# Shaping a nanobody against a Roseburia cupin

The starting design was a 122-residue nanobody (VHH) with no dependable modelled position on its target, a cupin from Roseburia. All structures and effects on binding were computed, not measured.

Target sequence: MSTLKNLPTEKAQPLDHLIDIREHQVVSMSLSNSDHVRMTMLAFADGEDVREEEYPGDTMYVLLDGEAYIYTKDQNYLLQKGETLMIPEGISHGVKGNGAFKLMQITVTG

Starting nanobody: EVQLQASGGGFVQPGGSLRLSCAASGSLSDFLAVGWFRQAPGKEREFVSAIYTVGSDKSYYADSVKGRFTISRDNSKNTVYLQMNSLRAEDTATYYCAPSLVGLHPKFFTYWGQGTQVTVSS

In silico complex, binder last:
Amino acid sequence: MSTLKNLPTEKAQPLDHLIDIREHQVVSMSLSNSDHVRMTMLAFADGEDVREEEYPGDTMYVLLDGEAYIYTKDQNYLLQKGETLMIPEGISHGVKGNGAFKLMQITVTG
Amino acid sequence: EVQLQASGGGFVQPGGSLRLSCAASGSLSDFLAVGWFRQAPGKEREFVSAIYTVGSDKSYYADSVKGRFTISRDNSKNTVYLQMNSLRAEDTATYYCAPSLVGLHPKFFTYWGQGTQVTVSS
């Protein structure tokens, strides 16, 4: 059983083509089968967000399409396509868009 | 596809206790979190409790159940539990469990299965 899933194995594809934005929702797709690493692709319609939460491990973001902010109590970080940011465990953060966007979220636990 | 199934409901007197189970057909680590929700006849579905299913088992509760209900998980059995103590008539509802891949806000819990009925009456 592979520890990664829902990823191409026979022909390379642009990563952001694996998930589509849907109106009025947040679409999610798990890329991992592991107790220690969660990899999830997310597609946010314009106006959708995730409020501040304390995730269960160090969390890395890669912006795949559009523009988004990662925000904490003290900081607001604009990410553009191809940019990355890591938020350490213990720091609550949220995600909101400047329009619709796609990102990959990777949380490492343990 | 990993599915969640709620069970363990029943009839209980006020002040009594009941433990609900939310069994996954595969690994709980497929999800970020599992949440419990309930719906009484003629009312909207309301959040009860949620727990992260990877990493630390940090948990959250609605104010109406805090101190009386305890959510827990056993990843070796791919099961989330809701221990309900000091039950009251207003706890009567169908209880559902659902996963989230995104966050703990109720809007992110989808793929509702069948619920389990809890009835609290004298």
């Amino acid at each position: 059983m592979s520890t990664l899933k829902n990823l191409p194995t026979e022909k390379a594809q642009p990563l952001d083509h694996l998930i589509d934005i849907r109106e009025h929702q947040v679409v999610s797709m798990s890329l991992s089968n592991s107790d220690h690493v969660r990899m999830t692709m997310l597609a946010f319609a314009d106006g959708e967000d995730v409020r501040e939460e304390e995730y269960p491990g160090d969390t890395m973001y890669v912006l795949l399409d559009g523009e988004a902010y990662i925000y904490t109590k003290d900081q607001n970080y604009l990410l553009q396509k191809g940019e990355t940011l890591m938020i350490p465990e213990g720091i609550s953060h949220g995600v909101k868009g400047n329009g619709a966007f796609k990102l990959m979220q990777i949380t490492v636990t343990g | 596809e990993v599915q969640l199934q709620a069970s363990g409901g029943g009839f209980v007197q006020p002040g009594g206790s009941l433990r609900l189970s939310c069994a996954a057909s595969g690994s709980l680590s497929d999800f970020l979190a599992v949440g419990w929700f309930r719906q009484a006849p003629g009312k909207e579905r309301e959040f009860v409790s949620a727990i992260y299913t990877v990493g630390s088992d940090k948990s959250y509760y609605a104010d109406s159940v805090k101190g009386r209900f305890t959510i827990s998980r056993d990843n070796s059995k791919n099961t989330v539990y809701l221990q309900m103590n000091s039950l009251r008539a207003e706890d009567t509802a169908t209880y559902y469990c659902a996963p989230s891949l995104v966050g703990l806000h109720p809007k992110f819990f989808t793929y509702w299965g069948q619920g389990t009925q809890v009835t609290v009456s004298s």

Each round mutated the parent, the best design up to that point. Numbering runs sequentially along each chain, without an antibody scheme, and mutations always refer to the nanobody.

## 1. Y52H

Y52H in CDR2 gave a far better predicted binder and became the parent. The complex now had a defined pose, with the histidine resting against target Y55 and P56. Its smaller ring may fit this loop more easily than tyrosine's.

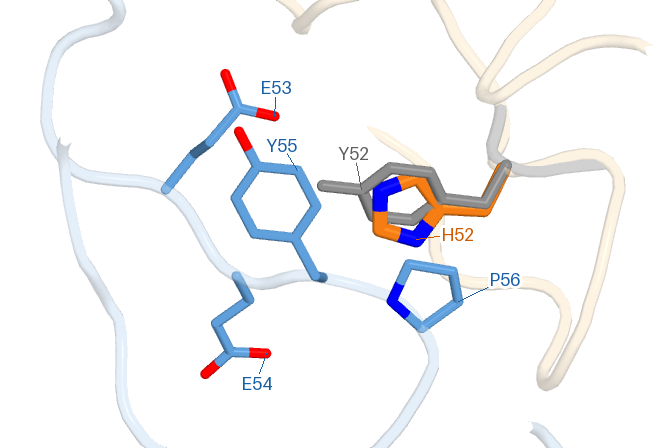
Y52H beside target E53, E54, Y55 and P56, with the old side chain gray, the new one orange and target residues blue. The close-ups each come from a single predicted structure, whose polar contacts are dashed; the description keeps to bonds found in a majority of the models.

## 2. S27Y

S27Y in CDR1 left predicted binding essentially unchanged and was not kept. Serine had only grazed target N33 and D35, whereas tyrosine lay against M1 and N33. Nanobody K107 lost its salt bridge to target D49, perhaps offsetting the added contact.

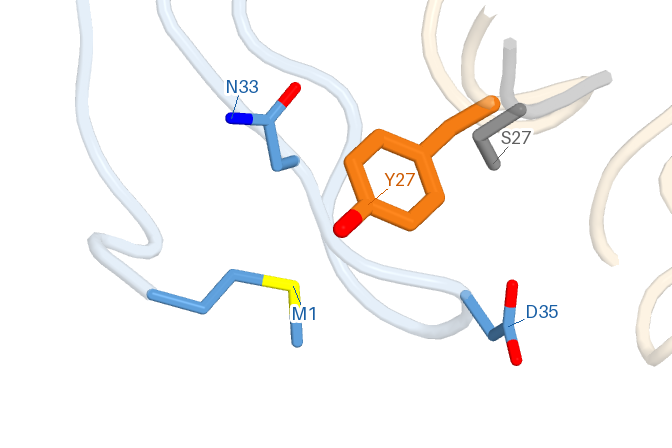
S27Y with target M1, N33 and D35.

## 3. L104R + F108H

Together, L104R + F108H in CDR3 were predicted to impair binding. Arginine traded leucine's backbone hydrogen bond to target E53 for a salt bridge. Histidine kept contact with target V50 and bonded to the R51 backbone, but lost phenylalanine's contact with V26. The new polar bonds may not have repaid the lost hydrophobic packing, though neither mutation was tested alone.

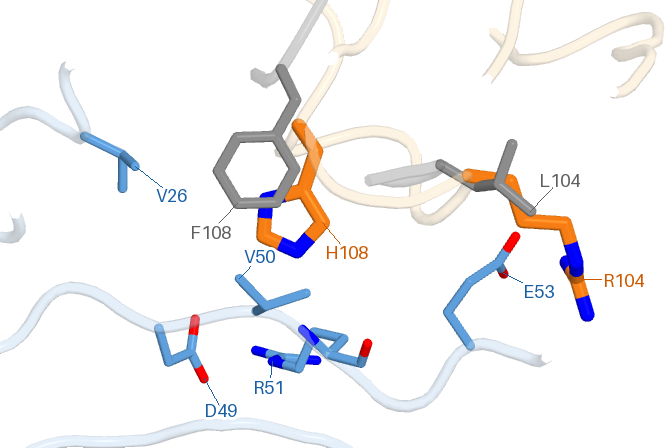
L104R + F108H with target V26, V50, R51 and E53.

## 4. S27Y + A33L + L101S

S27Y + A33L + L101S was predicted to improve binding greatly, and all three mutations entered the parent. In CDR1, Y27 leaned on target N33, and L33 just reached target E53, where alanine had made no steady contact. In CDR3, S101 retained leucine's backbone hydrogen bond to target R38.

These modest changes do not explain the size of the gain. S27Y alone had been neutral, which points to the other mutations or to the combination.

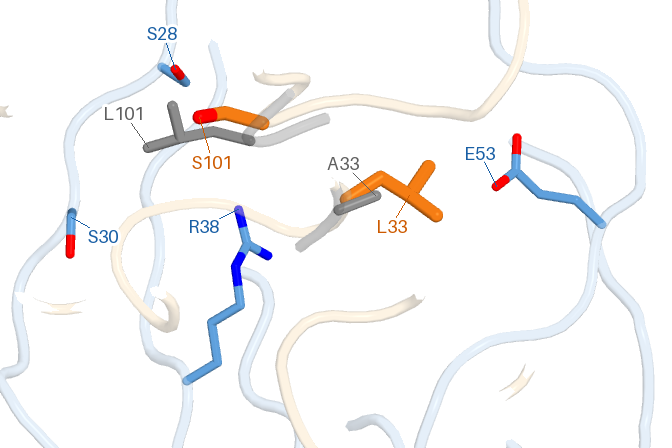
A33L and L101S with target S28, S30, R38 and E53.

## 5. L104V

L104V made a poorer predicted binder, so leucine stayed. Valine preserved the backbone hydrogen bond to target E53 and added packing there, but nanobody V54 lost contact with target T109. A local gain may have cost some fit elsewhere.

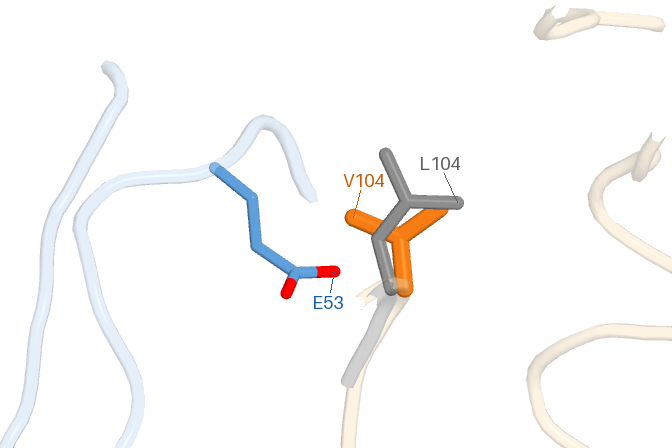
L104V beside target E53.

## 6. L32H

L32H in CDR1 was predicted to impair binding severely. Leucine had covered target Y55 and P56, while histidine kept Y55 and hydrogen-bonded to E53 but let go of P56. Nanobody H52 and V54 also lost contacts, suggesting that leucine supported a shared nonpolar patch.

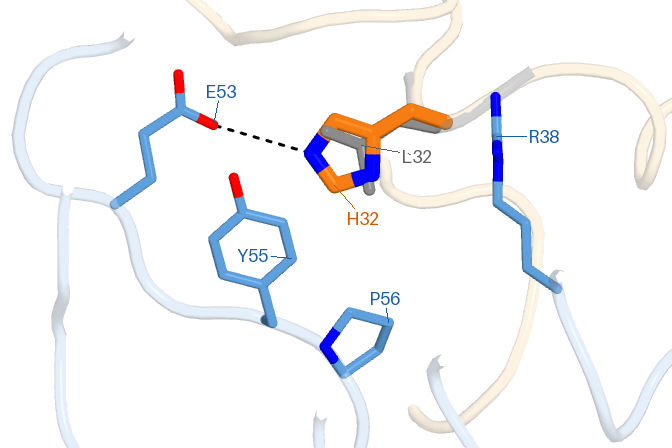
L32H with target R38, E53, Y55 and P56.

## 7. G55P + L104V

The pair G55P + L104V yielded a poorer predicted binder. In CDR2, glycine had brushed target P56 and T109, and proline brushed only P56. Valine again packed against target E53, while nanobody H52 lost target Y55. Since L104V was unfavorable by itself, proline's share is unclear.

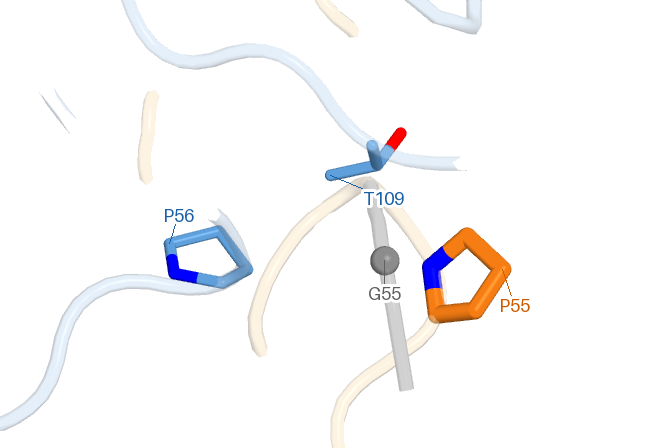
G55P near target P56 and T109.

## 8. G55A

G55A was predicted to impair binding. Alanine sat more closely against target P56 and T109 than glycine had, and formed a backbone hydrogen bond with D35. However, nanobody S29 and F31 lost their hydrogen bonds to target S34 and R38. Even a methyl group here may shift the neighboring loops.

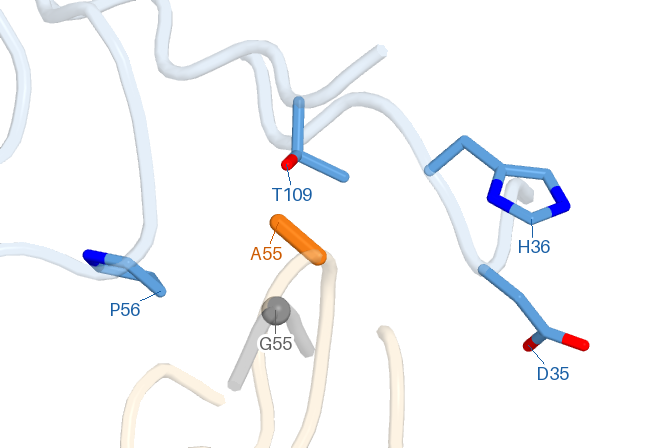
G55A with target D35, H36, P56 and T109.

## 9. F31R

With F31R in CDR1, the design was a poorer predicted binder. The backbone hydrogen bond to target R38 gave way to a glancing contact. Phenylalanine may help hold that backbone in place, and a positive charge near R38 could also be unwelcome.

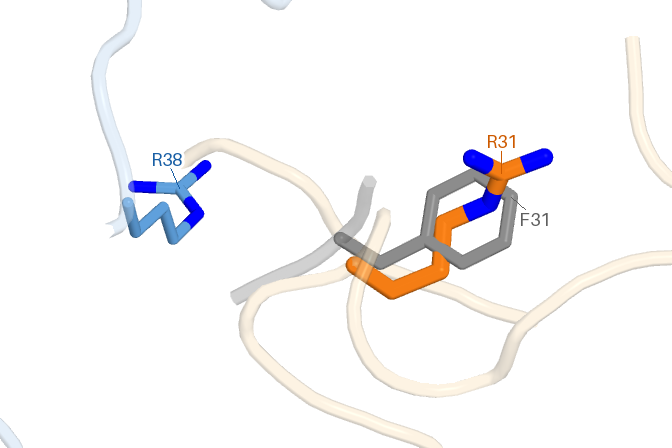
F31R beside target R38.

## 10. F31P

F31P produced a far poorer predicted binder, with no reliable pose. Proline restricts the backbone and lacks an amide hydrogen, so it plausibly disrupted the geometry that let F31 bond to target R38.

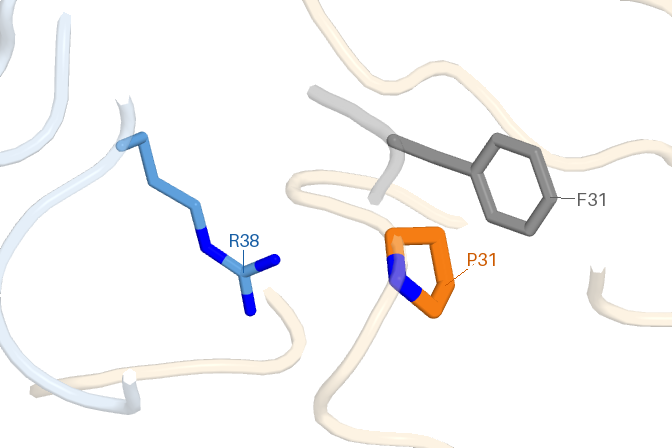
F31P beside target R38.

## 11. F108M

F108M was predicted to impair binding sharply. Phenylalanine had spanned target V26 and V50, but methionine reached only V26. As with histidine in round 3, one valine went uncovered, suggesting that the phenyl ring's shape mattered as well as its hydrophobicity.

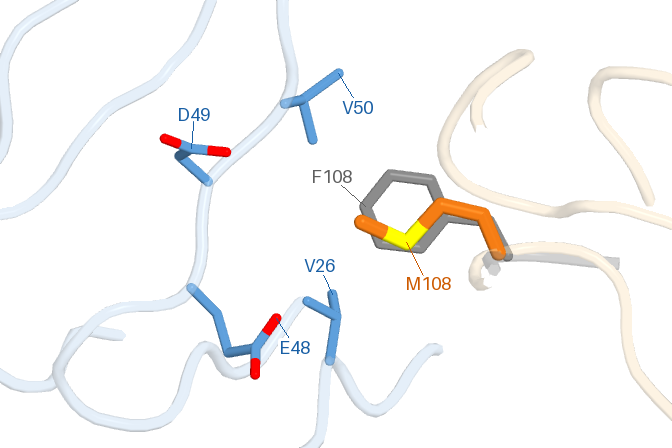
F108M with target V26, E48, D49 and V50.

## 12. Y27S + L32G + L104F

Combining Y27S + L32G + L104F gave a much poorer predicted binder that could not be placed with confidence. In the parent, these positions had met target N33, Y55 with P56, and E53, respectively. Removing leucine from the Y55 and P56 patch is a plausible cause, but was not isolated.

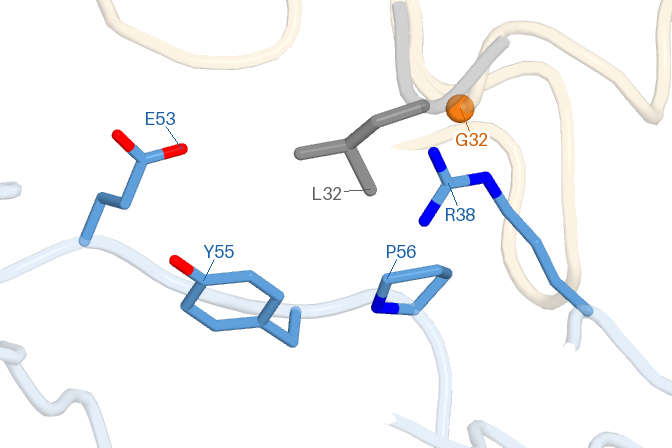
L32G, with the variant laid onto the parent's pose, near target R38, E53, Y55 and P56.

## 13. K107M

K107M in CDR3 was predicted to impair binding heavily, and the pose became uncertain. Lysine had formed a salt bridge with target E48. Methionine is similar in length but neutral, so the charge probably mattered beside this acidic loop.

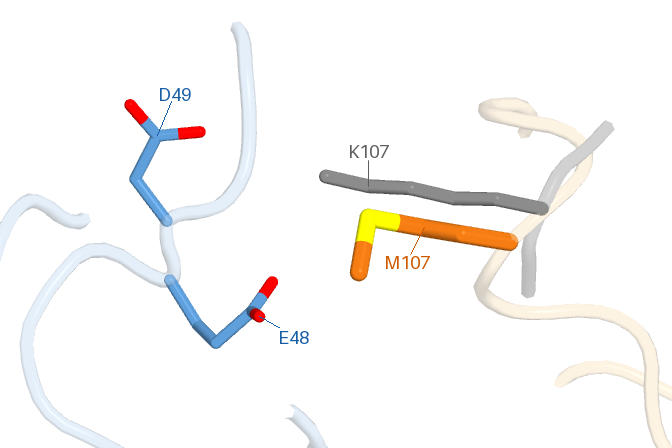
K107M with target E48 and D49.

## 14. V102D

V102D in CDR3 made a far poorer predicted binder, again without a settled pose. Valine had rested on target V26. Pressing a carboxylate against that nonpolar side chain would likely strip away water with no compensating partner.

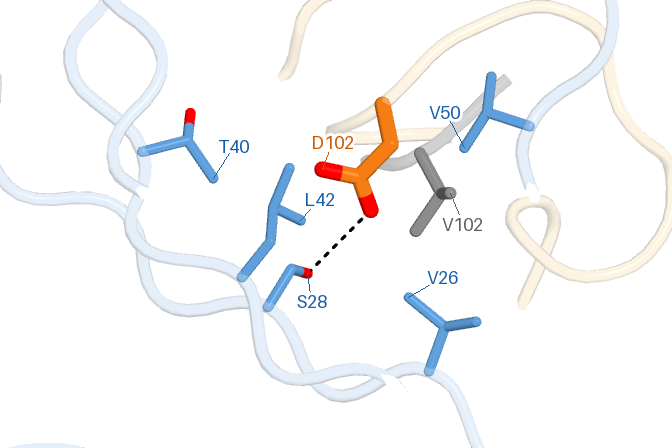
V102D with target V26, S28, T40, L42 and V50.

## 15. L32F + V102T + F108W

L32F + V102T + F108W was predicted to impair binding greatly, leaving no trustworthy pose. Larger rings replaced the residues on target Y55 and P56 and on V26 and V50, while threonine added a hydroxyl where valine had met V26. Crowding or polarity could each have contributed.

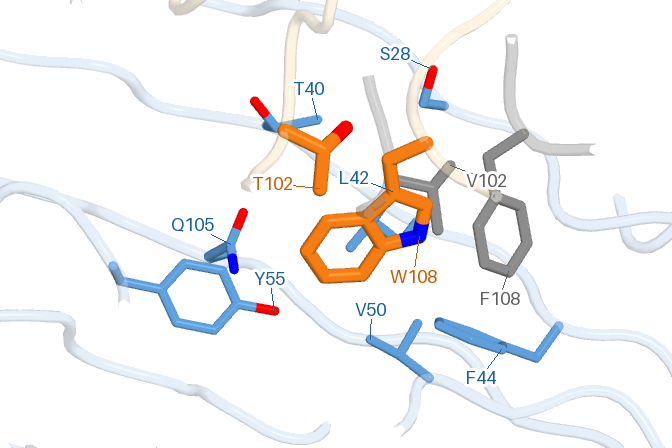
V102T and F108W with target S28, T40, L42, F44, V50 and Y55.

## 16. Y27S + L32G + V54G

Y27S + L32G + V54G resulted in a far poorer predicted binder with no clear placement. It removed the side chains that had touched target N33, Y55 and P56, along with the CDR2 valine lying on D35, P56 and T109. Too little contact surface may have remained, though no single mutation can be blamed.

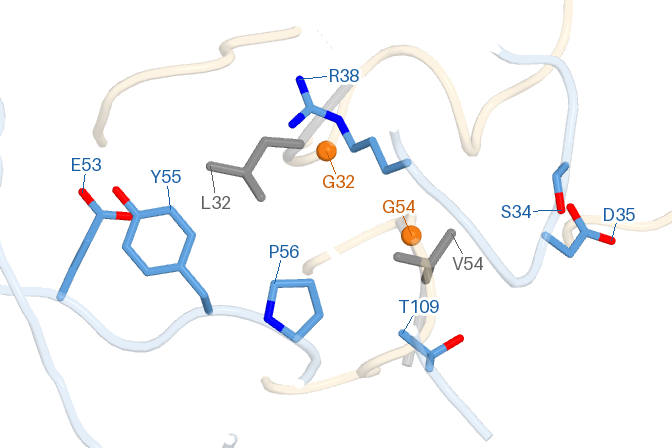
L32G and V54G, with the variant laid onto the parent's pose, near target D35, Y55, P56 and T109.

## 17. Y27P + S56T + S101T

The trio Y27P + S56T + S101T was predicted to impair binding. Proline only skimmed target N33, where tyrosine had packed, and T56 in CDR2 lost serine's faint contact with target P56. T101 kept the bond to target R38 and added one to S28, while nanobody V54 lost target T109. The losses apparently outweighed the new bond.

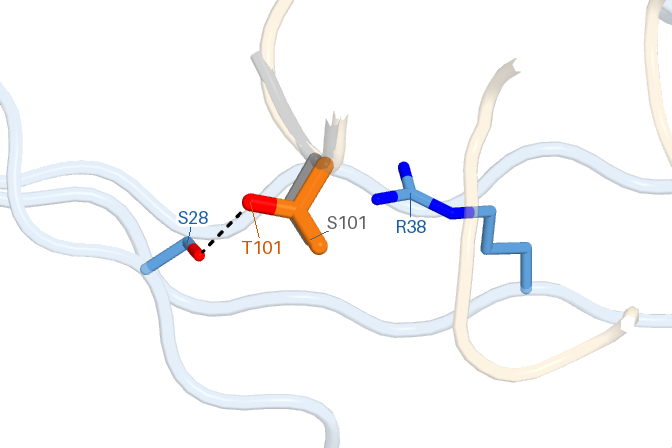
S101T with target S28 and R38.

## 18. D30S + V54M

D30S + V54M gave a better predicted binder and was kept. In CDR1, serine replaced aspartate's salt bridge to target K5 with a hydrogen bond and gave up the contacts with target S30. Methionine kept valine's contacts with target P56 and T109 and exchanged D35 for H36, V37 and R38, while nanobody Y27 picked up D35. The longer, flexible side chain may fill this site better, but the two mutations were not separated.

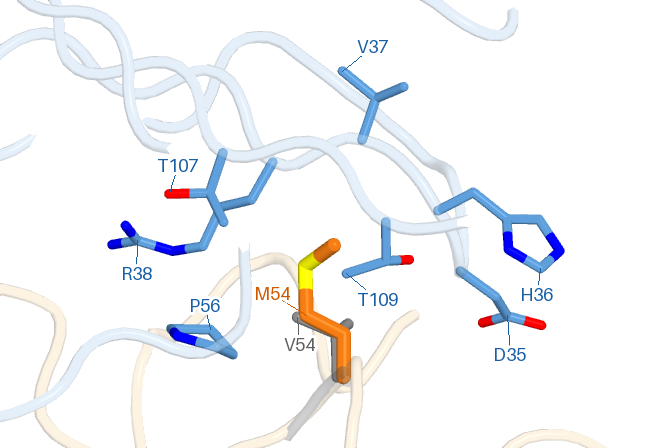
V54M with target D35, H36, V37, R38, P56 and T109.

## What this target wants from a binder

The round 18 design was the best overall, a far better predicted binder than the start, with a confidently modelled interface. It carried S27Y, D30S, A33L, Y52H, V54M and L101S.

Final nanobody: EVQLQASGGGFVQPGGSLRLSCAASGYLSSFLLVGWFRQAPGKEREFVSAIHTMGSDKSYYADSVKGRFTISRDNSKNTVYLQMNSLRAEDTATYYCAPSSVGLHPKFFTYWGQGTQVTVSS

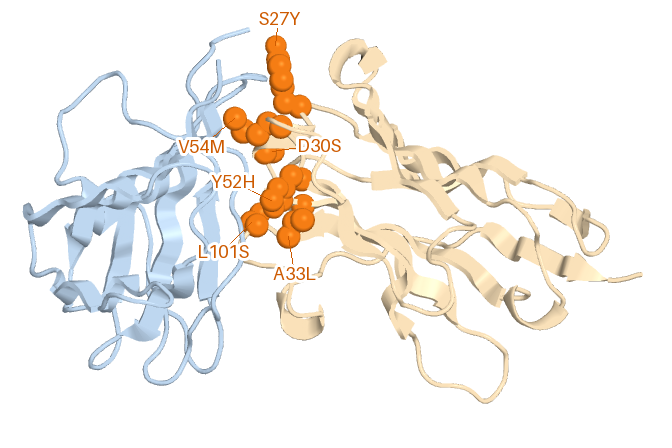
The final complex, with the target pale blue, the nanobody pale orange and side chains that differ from the start as orange spheres.

The predictions favored well-fitted packing on two target patches. Around target Y55 and P56, they favored leucine at nanobody position 32, histidine at 52 and, with D30S alongside, methionine at 54 reaching toward V37 and T109. On the other patch, they favored nanobody V102 against target V26 and F108 bridging V26 and V50.

Polar contacts completed the modelled interface. A positive charge at nanobody 107 suited target E48, and nanobody K58, never varied, paired with target E54. The backbones of nanobody F31 and S101 bonded to target R38, and that of L104 to E53. Nanobody S29 and S30 bonded to target S34 and K5, while Y27 lay along N33 to D35.

The predictions argued against polar replacements at nanobody 32 and 102, losing the phenyl ring at 31 or 108, neutralizing 107, shortening L104 to valine and adding a side chain at G55. An extra hydrogen bond or salt bridge did not by itself make a better predicted binder, especially when existing contacts were lost in exchange.